Interviewer: What is the target, and where does the binder sit?

Designer: It is a tRNA (Mo5U34)-methyltransferase from Phycisphaerae, possibly just one domain. The site combines a helix end and its following loop with a strand and nearby loops. Every structure and binding effect here is computed rather than measured.

Interviewer: The target sequence is: MRVTDPVAEFRKPEALRINSRRLEHLATLGLNLHGRRVLELGAGIGELTHFWLDRGCSVVSVEPREANAVVYRERYAAESAAEVRVADLDDPPAWDETFDVVFAYGVLYHLSRPLEALRWMAERCGETMVVSTCVALGDEDRIEMEGEHAHCPSQAVSGTGCRPTRAWVVNRLSELFPRAYQTQTQPDHPDFPSDWSEADGSRLTRAVFVGTRV

The starting 93-residue minibinder is: SAREIVERLLRRAEELLREGEELLDRLRGGEVDEEVVYEAARIFAEIEEIVKEIIRRERVLTREQYRRYKDISQEVNFNFFIVSQFKKRLGVR

This is the structural model for those sequences.
Amino acid sequence: MRVTDPVAEFRKPEALRINSRRLEHLATLGLNLHGRRVLELGAGIGELTHFWLDRGCSVVSVEPREANAVVYRERYAAESAAEVRVADLDDPPAWDETFDVVFAYGVLYHLSRPLEALRWMAERCGETMVVSTCVALGDEDRIEMEGEHAHCPSQAVSGTGCRPTRAWVVNRLSELFPRAYQTQTQPDHPDFPSDWSEADGSRLTRAVFVGTRV
Amino acid sequence: SAREIVERLLRRAEELLREGEELLDRLRGGEVDEEVVYEAARIFAEIEEIVKEIIRRERVLTREQYRRYKDISQEVNFNFFIVSQFKKRLGVR
Repeated sequence: MRVTDPVAEFRKPEALRINSRRLEHLATLGLNLHGRRVLELGAGIGELTHFWLDRGCSVVSVEPREANAVVYRERYAAESAAEVRVADLDDPPAWDETFDVVFAYGVLYHLSRPLEALRWMAERCGETMVVSTCVALGDEDRIEMEGEHAHCPSQAVSGTGCRPTRAWVVNRLSELFPRAYQTQTQPDHPDFPSDWSEADGSRLTRAVFVGTRV
Repeated sequence: SAREIVERLLRRAEELLREGEELLDRLRGGEVDEEVVYEAARIFAEIEEIVKEIIRRERVLTREQYRRYKDISQEVNFNFFIVSQFKKRLGVR
């Protein structure tokens, strides 16, 4: 098993498919992006980073695994508006920078301290935070902790992740932002239910959340 | 022209948004009523369809039309969530 090849992992057909649908949906959220400075968390090898660059943003990407960041730097070497920093959001750096937009797709459920990570993100977010994560089913405000494979490029460095409910995420974001919500539209992909009453746990379920000060 | 079509779409969406927000104000004011919730949901769904039509013409928008479309899209996304919370309180789908 070749678990250490970041390109193979992040560019496998199913990853490309879900990322395409994620970006289509992201484009519908009405973010004002021209000239904005974006903090992109969990960037991997930068499969989503071009979205921000194409829309006139500058981007600071964060990736916990050095091997992924090396590939990112190679891929974005010609882009003066993009950089990646190696950091783990379960032990986040003490930066005093702020950004207009904070973007965290596929990050939260990989963390062992997701609330502390959300607080760190919100402290650096001047306008809008967009979060997408795997979620536990049910309407309760709860979070489940889960094991992950620490050596996998796309999974938790600590070996421990989480599965919050949709209510948990909305409520935590509501504690941090004057407006917080789950998007009612979803990426057009089976992992993103359009009718939550029909989700049965037979596959991963994901949702998209926004916290905003504007 | 495409810009004239978009302008009509924007004016319609803005009127619908005002109407939907009035219904949300009634819900927040304690008139938590199934008919009000469903009417608000219908209005925000119609705005969403209008936004999809504007997105198809995004490359030809004036700077002002672009700003208005983005503002509408953000408000609809938030308002749809608020409607979903009222649906949950009423125990409807």

What holds them together?

Designer: Mostly the binder's third helix. Its Ser73, Gln74 and Asn77 hydrogen-bond to the target backbone at Thr28, Gly30 and Leu29, respectively. Its Phe78, Phe80 and Phe81 cover the target's Arg179 to Gln184 region.

Interviewer: Does S73L/F78Q leave the binder's predicted affinity intact?

Designer: No, predicted affinity drops, so the starting design stays. Leucine cannot make Ser73's hydrogen bond, and glutamine lacks the ring that Phe78 lays against the target's Arg179 and Tyr181. Either could matter, but the mutant has no reliable pose to inspect.

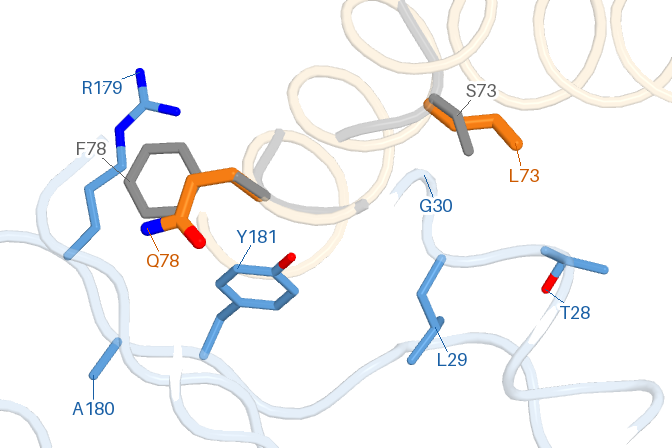
S73L/F78Q on the earlier pose near target Thr28, Arg179 and Tyr181, with old side chains gray, new ones orange and target residues blue. Only one of the repeated predictions is pictured each time, with dashes for its possible hydrogen bonds; some don't hold up in repeat predictions, and the text doesn't count them.

Interviewer: Is Q74T/F80Y worth making?

Designer: Probably not; binding is predicted to fall sharply, and the placement becomes uncertain. Threonine may be too short to replace Gln74 at the target's Gly30, and it suits helices less well. Tyrosine adds a hydroxyl where Phe80 meets the target's Gln184.

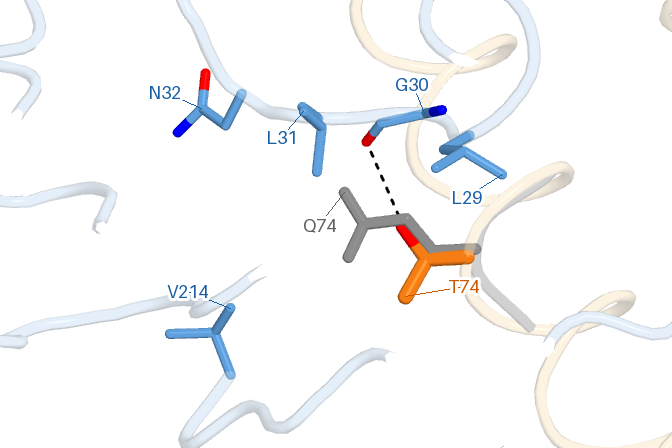
Q74T beside target Leu29 to Asn32.

Interviewer: Could F80Q/F81M cost the binder some of its modelled grip?

Designer: Yes, the modelled grip loosens greatly, with no convincing pose left. Phe81 normally nestles against the target's Val170, Tyr181 and Gln182. Trading it and Phe80 for flexible chains probably removes a broad, rigid packing surface.

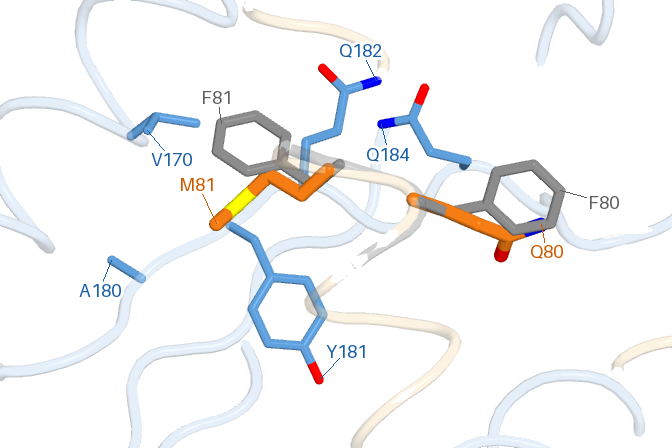
F80Q/F81M on the earlier pose, near target Val170, Tyr181 and Gln184.

Interviewer: Verdict on N77D/F78Q?

Designer: Strongly detrimental in the prediction. Asn77 bonds to the target's Leu29 backbone and touches Tyr181. Aspartate is similar in shape but charged, and cannot donate a hydrogen bond. The ring at 78 goes too, and without a dependable pose I cannot separate the effects.

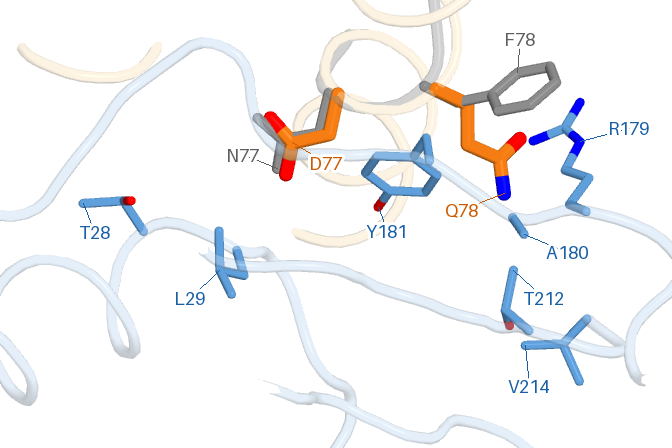
N77D/F78Q on the earlier pose, near target Leu29, Arg179 and Tyr181.

Interviewer: Is K70N/Q74M likely to harm binding?

Designer: No, it is predicted to help, and becomes the best design so far. Asn70 touches the target's Gly30 as lysine did. Met74 gives up glutamine's hydrogen bond and rests on the target's Leu31. That nonpolar pairing may outweigh the losses, which include Asn77's bond to Leu29 and Ile55's contact with Thr28.

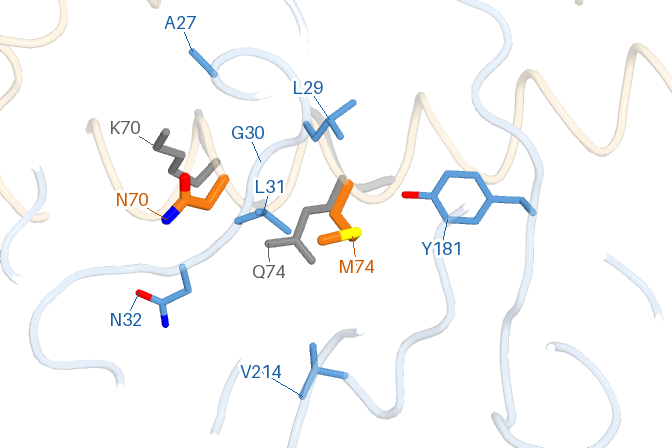
K70N/Q74M near target Gly30, Leu31 and Asn32.

Interviewer: Does E7D/R28Q undermine what that design does well?

Designer: No, it builds on it with a large predicted gain, and is carried forward. Both positions are in the binder's first helix, with no lasting target contact before or after. Elsewhere, the binder's Val51, Ile55 and Met74 gain contacts with Thr28, Ala27 and Thr212, respectively. Any effect seems indirect; the contacts don't reveal its cause.

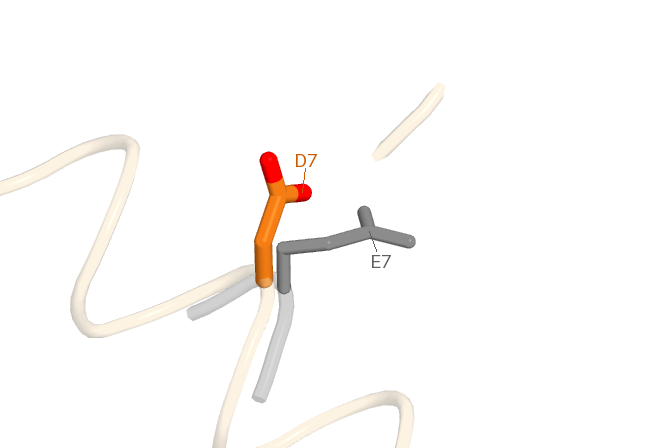
E7D, with no target residue close enough to draw.

Interviewer: Does predicted affinity survive E48L/F78D?

Designer: No, it is predicted to drop steeply. Leu48, in the second helix, touches the target's Thr185 as glutamate did. Asp78 forms a salt bridge with Arg179 but no longer covers Tyr181. The binder shifts, losing Ser73's backbone hydrogen bonds. Charge pairing seems a poor replacement for the ring, although Leu48 may contribute.

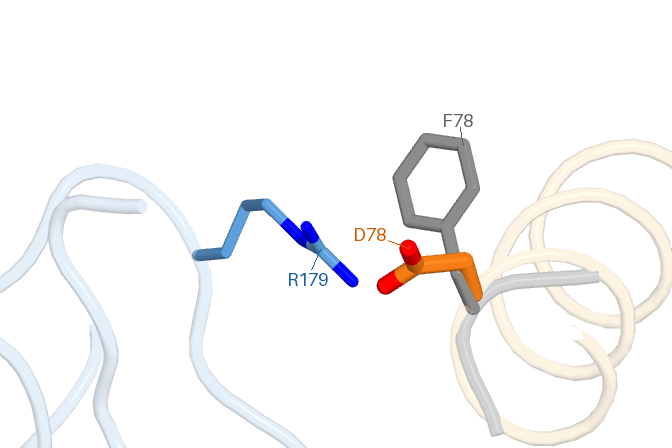
F78D near target Arg179, with the old binder laid onto the new pose.

Interviewer: What about V51M/R93I, is it worth it?

Designer: Probably not; much weaker binding is expected. Val51 sits against the target's Thr28, whereas the longer methionine finds no stable contact. At the binder's tip, Arg93 grazes the target's Asp195 and Ser197, and uncharged isoleucine does not. Binder Glu58 also loses its salt bridge to Arg55, suggesting a disturbed second helix.

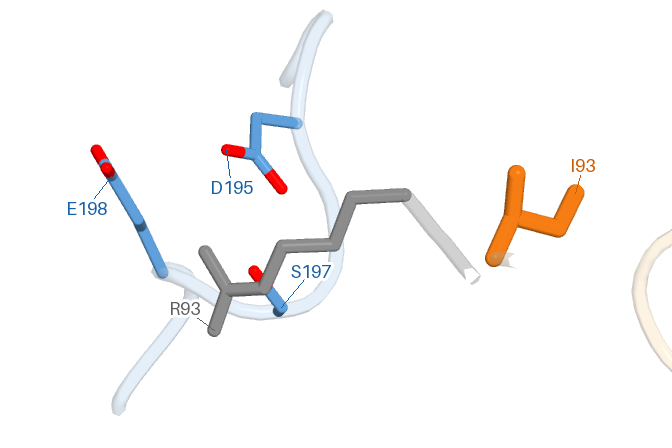
R93I near target Asp195, Ser197 and Glu198.

Interviewer: Could Y69I/N70I loosen the predicted grip?

Designer: No, the predicted grip stays about as before, so the best design so far stands. Ile69 loses tyrosine's hydrogen bond to the target's Ala27 backbone, and Ser73's bonds go too. Ile70, however, spreads across the target's Gly30, Leu31 and Asn32, which may compensate.

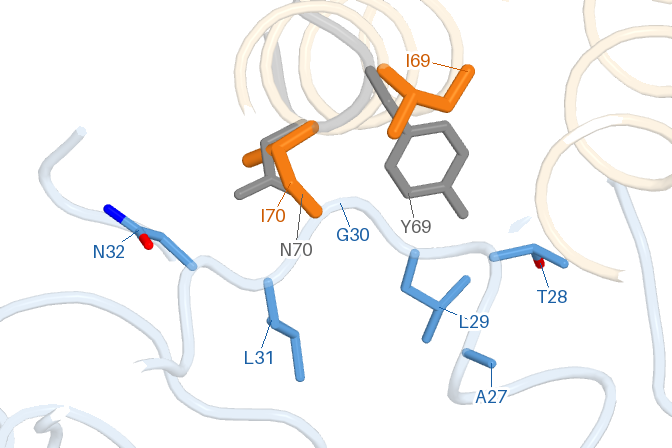
Y69I/N70I beside target Ala27 to Asn32.

Interviewer: Your verdict on Y38R/F78Y?

Designer: Computationally neutral, and not kept. Position 38, in the second helix, has no persistent target contact either way. Tyr78 lies against Arg179 and Tyr181 just as phenylalanine does, so the extra hydroxyl appears tolerated.

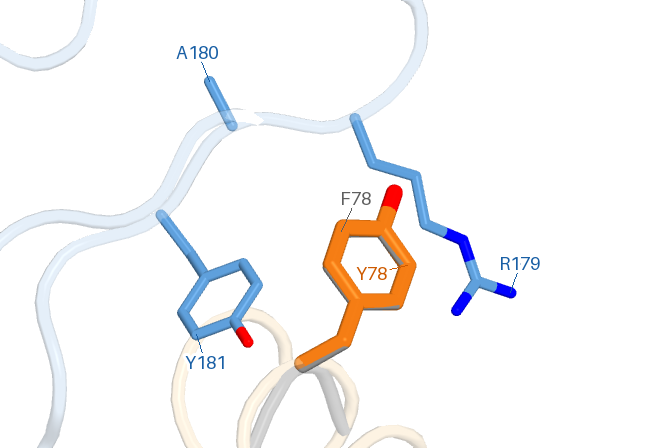
F78Y beside target Arg179 and Tyr181.

Interviewer: Is Y69F/F78H likely to be harmful?

Designer: Yes, it is predicted to be very harmful. Without the hydroxyl, Phe69 only brushes the target's Ala27. His78 keeps both packing partners and adds a hydrogen bond to Arg179, yet the pose moves and Ser73's bonds disappear. The smaller, more polar ring may fit less well, or the uncompensated loss at 69 may matter.

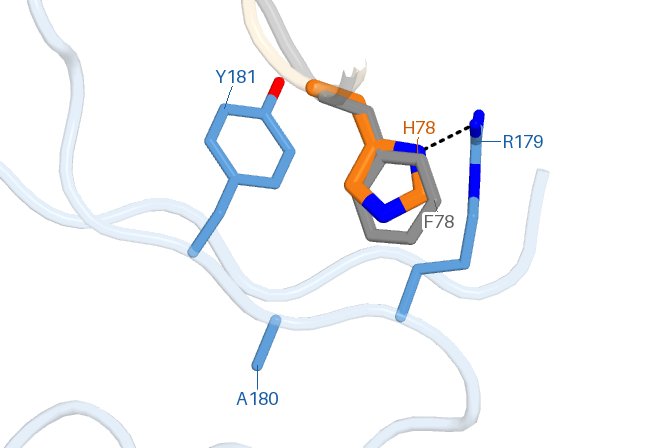
F78H beside target Arg179 and Tyr181.

Interviewer: Does S73I/M74H undercut the best design so far?

Designer: Yes, severely, according to the prediction. Ile73 touches the target's Gly30 but cannot make serine's bonds to Thr28 and Gly30. His74 leaves Gly30, stays on Thr212 and bonds to Tyr181. The binder's Glu48, Val51 and Ile55 all lose contacts, perhaps because added bulk at 73 pries the second helix away.

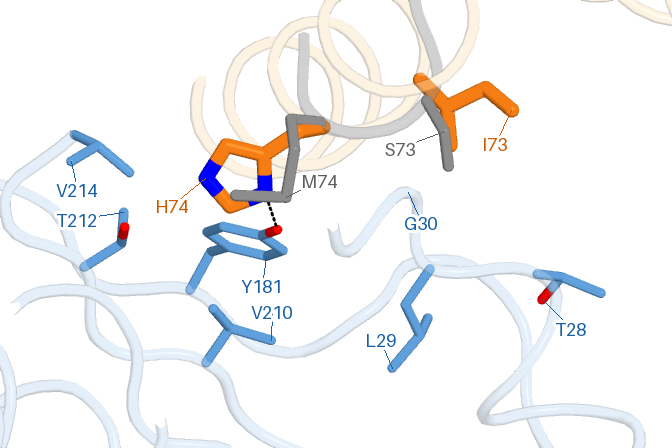
S73I/M74H near target Gly30, Tyr181 and Thr212.

Interviewer: Does S73A/F78Y leave predicted affinity intact?

Designer: Predicted affinity actually increases, making this the best design so far. Ala73 surrenders serine's hydrogen bonds and lightly touches the target's Thr28 to Gly30. Binder Asn77 now bonds to Thr28, while Met74 leaves Gly30 and Thr212. Tyr78 keeps the ring's contacts. Since F78Y was neutral alongside Y38R, I suspect the small, helix-friendly alanine helps, though it never appears alone.

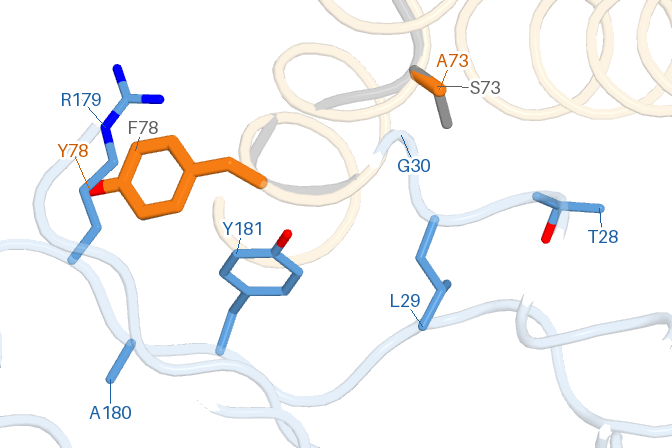
S73A/F78Y near target Thr28 to Gly30, Arg179 and Tyr181.

Interviewer: Would I55W/Y78W be worthwhile?

Designer: Probably not; binding is predicted to fall. Trp55 still meets the target's Ala27, and Trp78 still meets Arg179 and Tyr181. The larger rings find no new partners, but the contacts don't explain the decline.

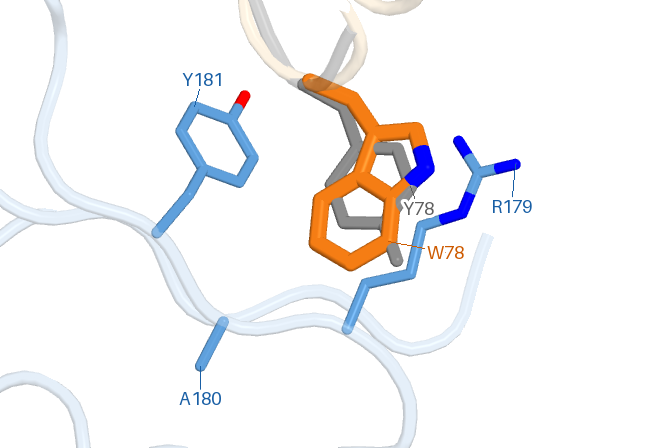
Y78W beside target Arg179 and Tyr181.

Interviewer: Could I55W/Y69F cost some modelled grip?

Designer: Yes, the modelled grip loosens considerably. Trp55 stays on the target's Ala27, while Phe69 loses the hydrogen bond there and has no regular contact. The binder's Glu48, Val51 and Glu58 lose their partners, despite new contacts from Asn70. Both substitutions lie near Ala27 and may unsettle the second helix.

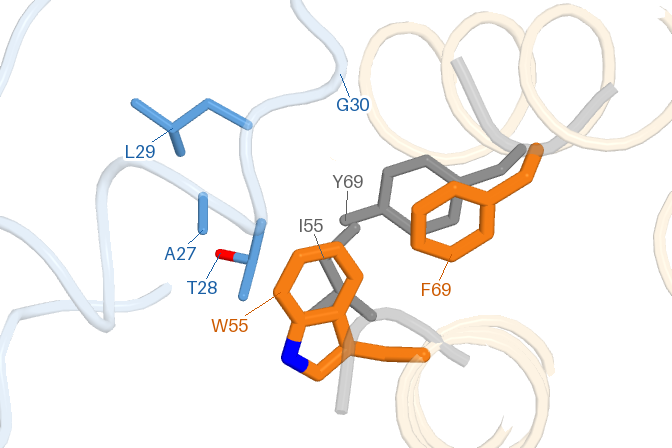
I55W/Y69F beside target Ala27 to Gly30.

Interviewer: Which design is best overall?

Designer: The one carrying E7D/R28Q/K70N/S73A/Q74M/F78Y. It has a confidently modelled interface and is predicted to bind far better than the start.

Its sequence is: SAREIVDRLLRRAEELLREGEELLDRLQGGEVDEEVVYEAARIFAEIEEIVKEIIRRERVLTREQYRRYNDIAMEVNYNFFIVSQFKKRLGVR

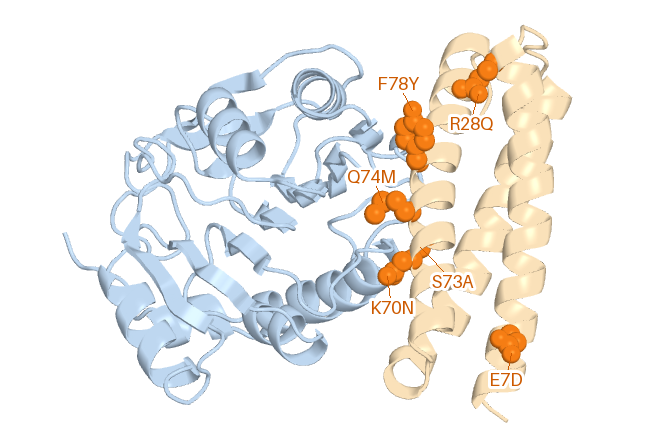
The final complex, with the target pale blue, the binder pale orange and substituted side chains as orange spheres.

Interviewer: What does this target want from a binder?

Designer: The predictions favor phenylalanine or tyrosine at binder position 78, against Arg179 and Tyr181, with Phe80 and Phe81 retained beside it. Along the target's Ala27 to Leu31, they favor a small residue at 73, methionine at 74, and backbone hydrogen bonds from Tyr69, Asn70 and Asn77, although isoleucines at 69 and 70 together are tolerated. Compact, nonpolar Val51 and Ile55 support that patch. The binder's Glu58, Glu75 and Arg93 form salt bridges with Arg55, Arg179 and Asp195, respectively.

The predictions argue against bulk at 51, 55 or 73, phenylalanine at 69, and glutamine, aspartate, histidine or tryptophan at 78. Every substitution came paired with another, so these single-position preferences remain inferences.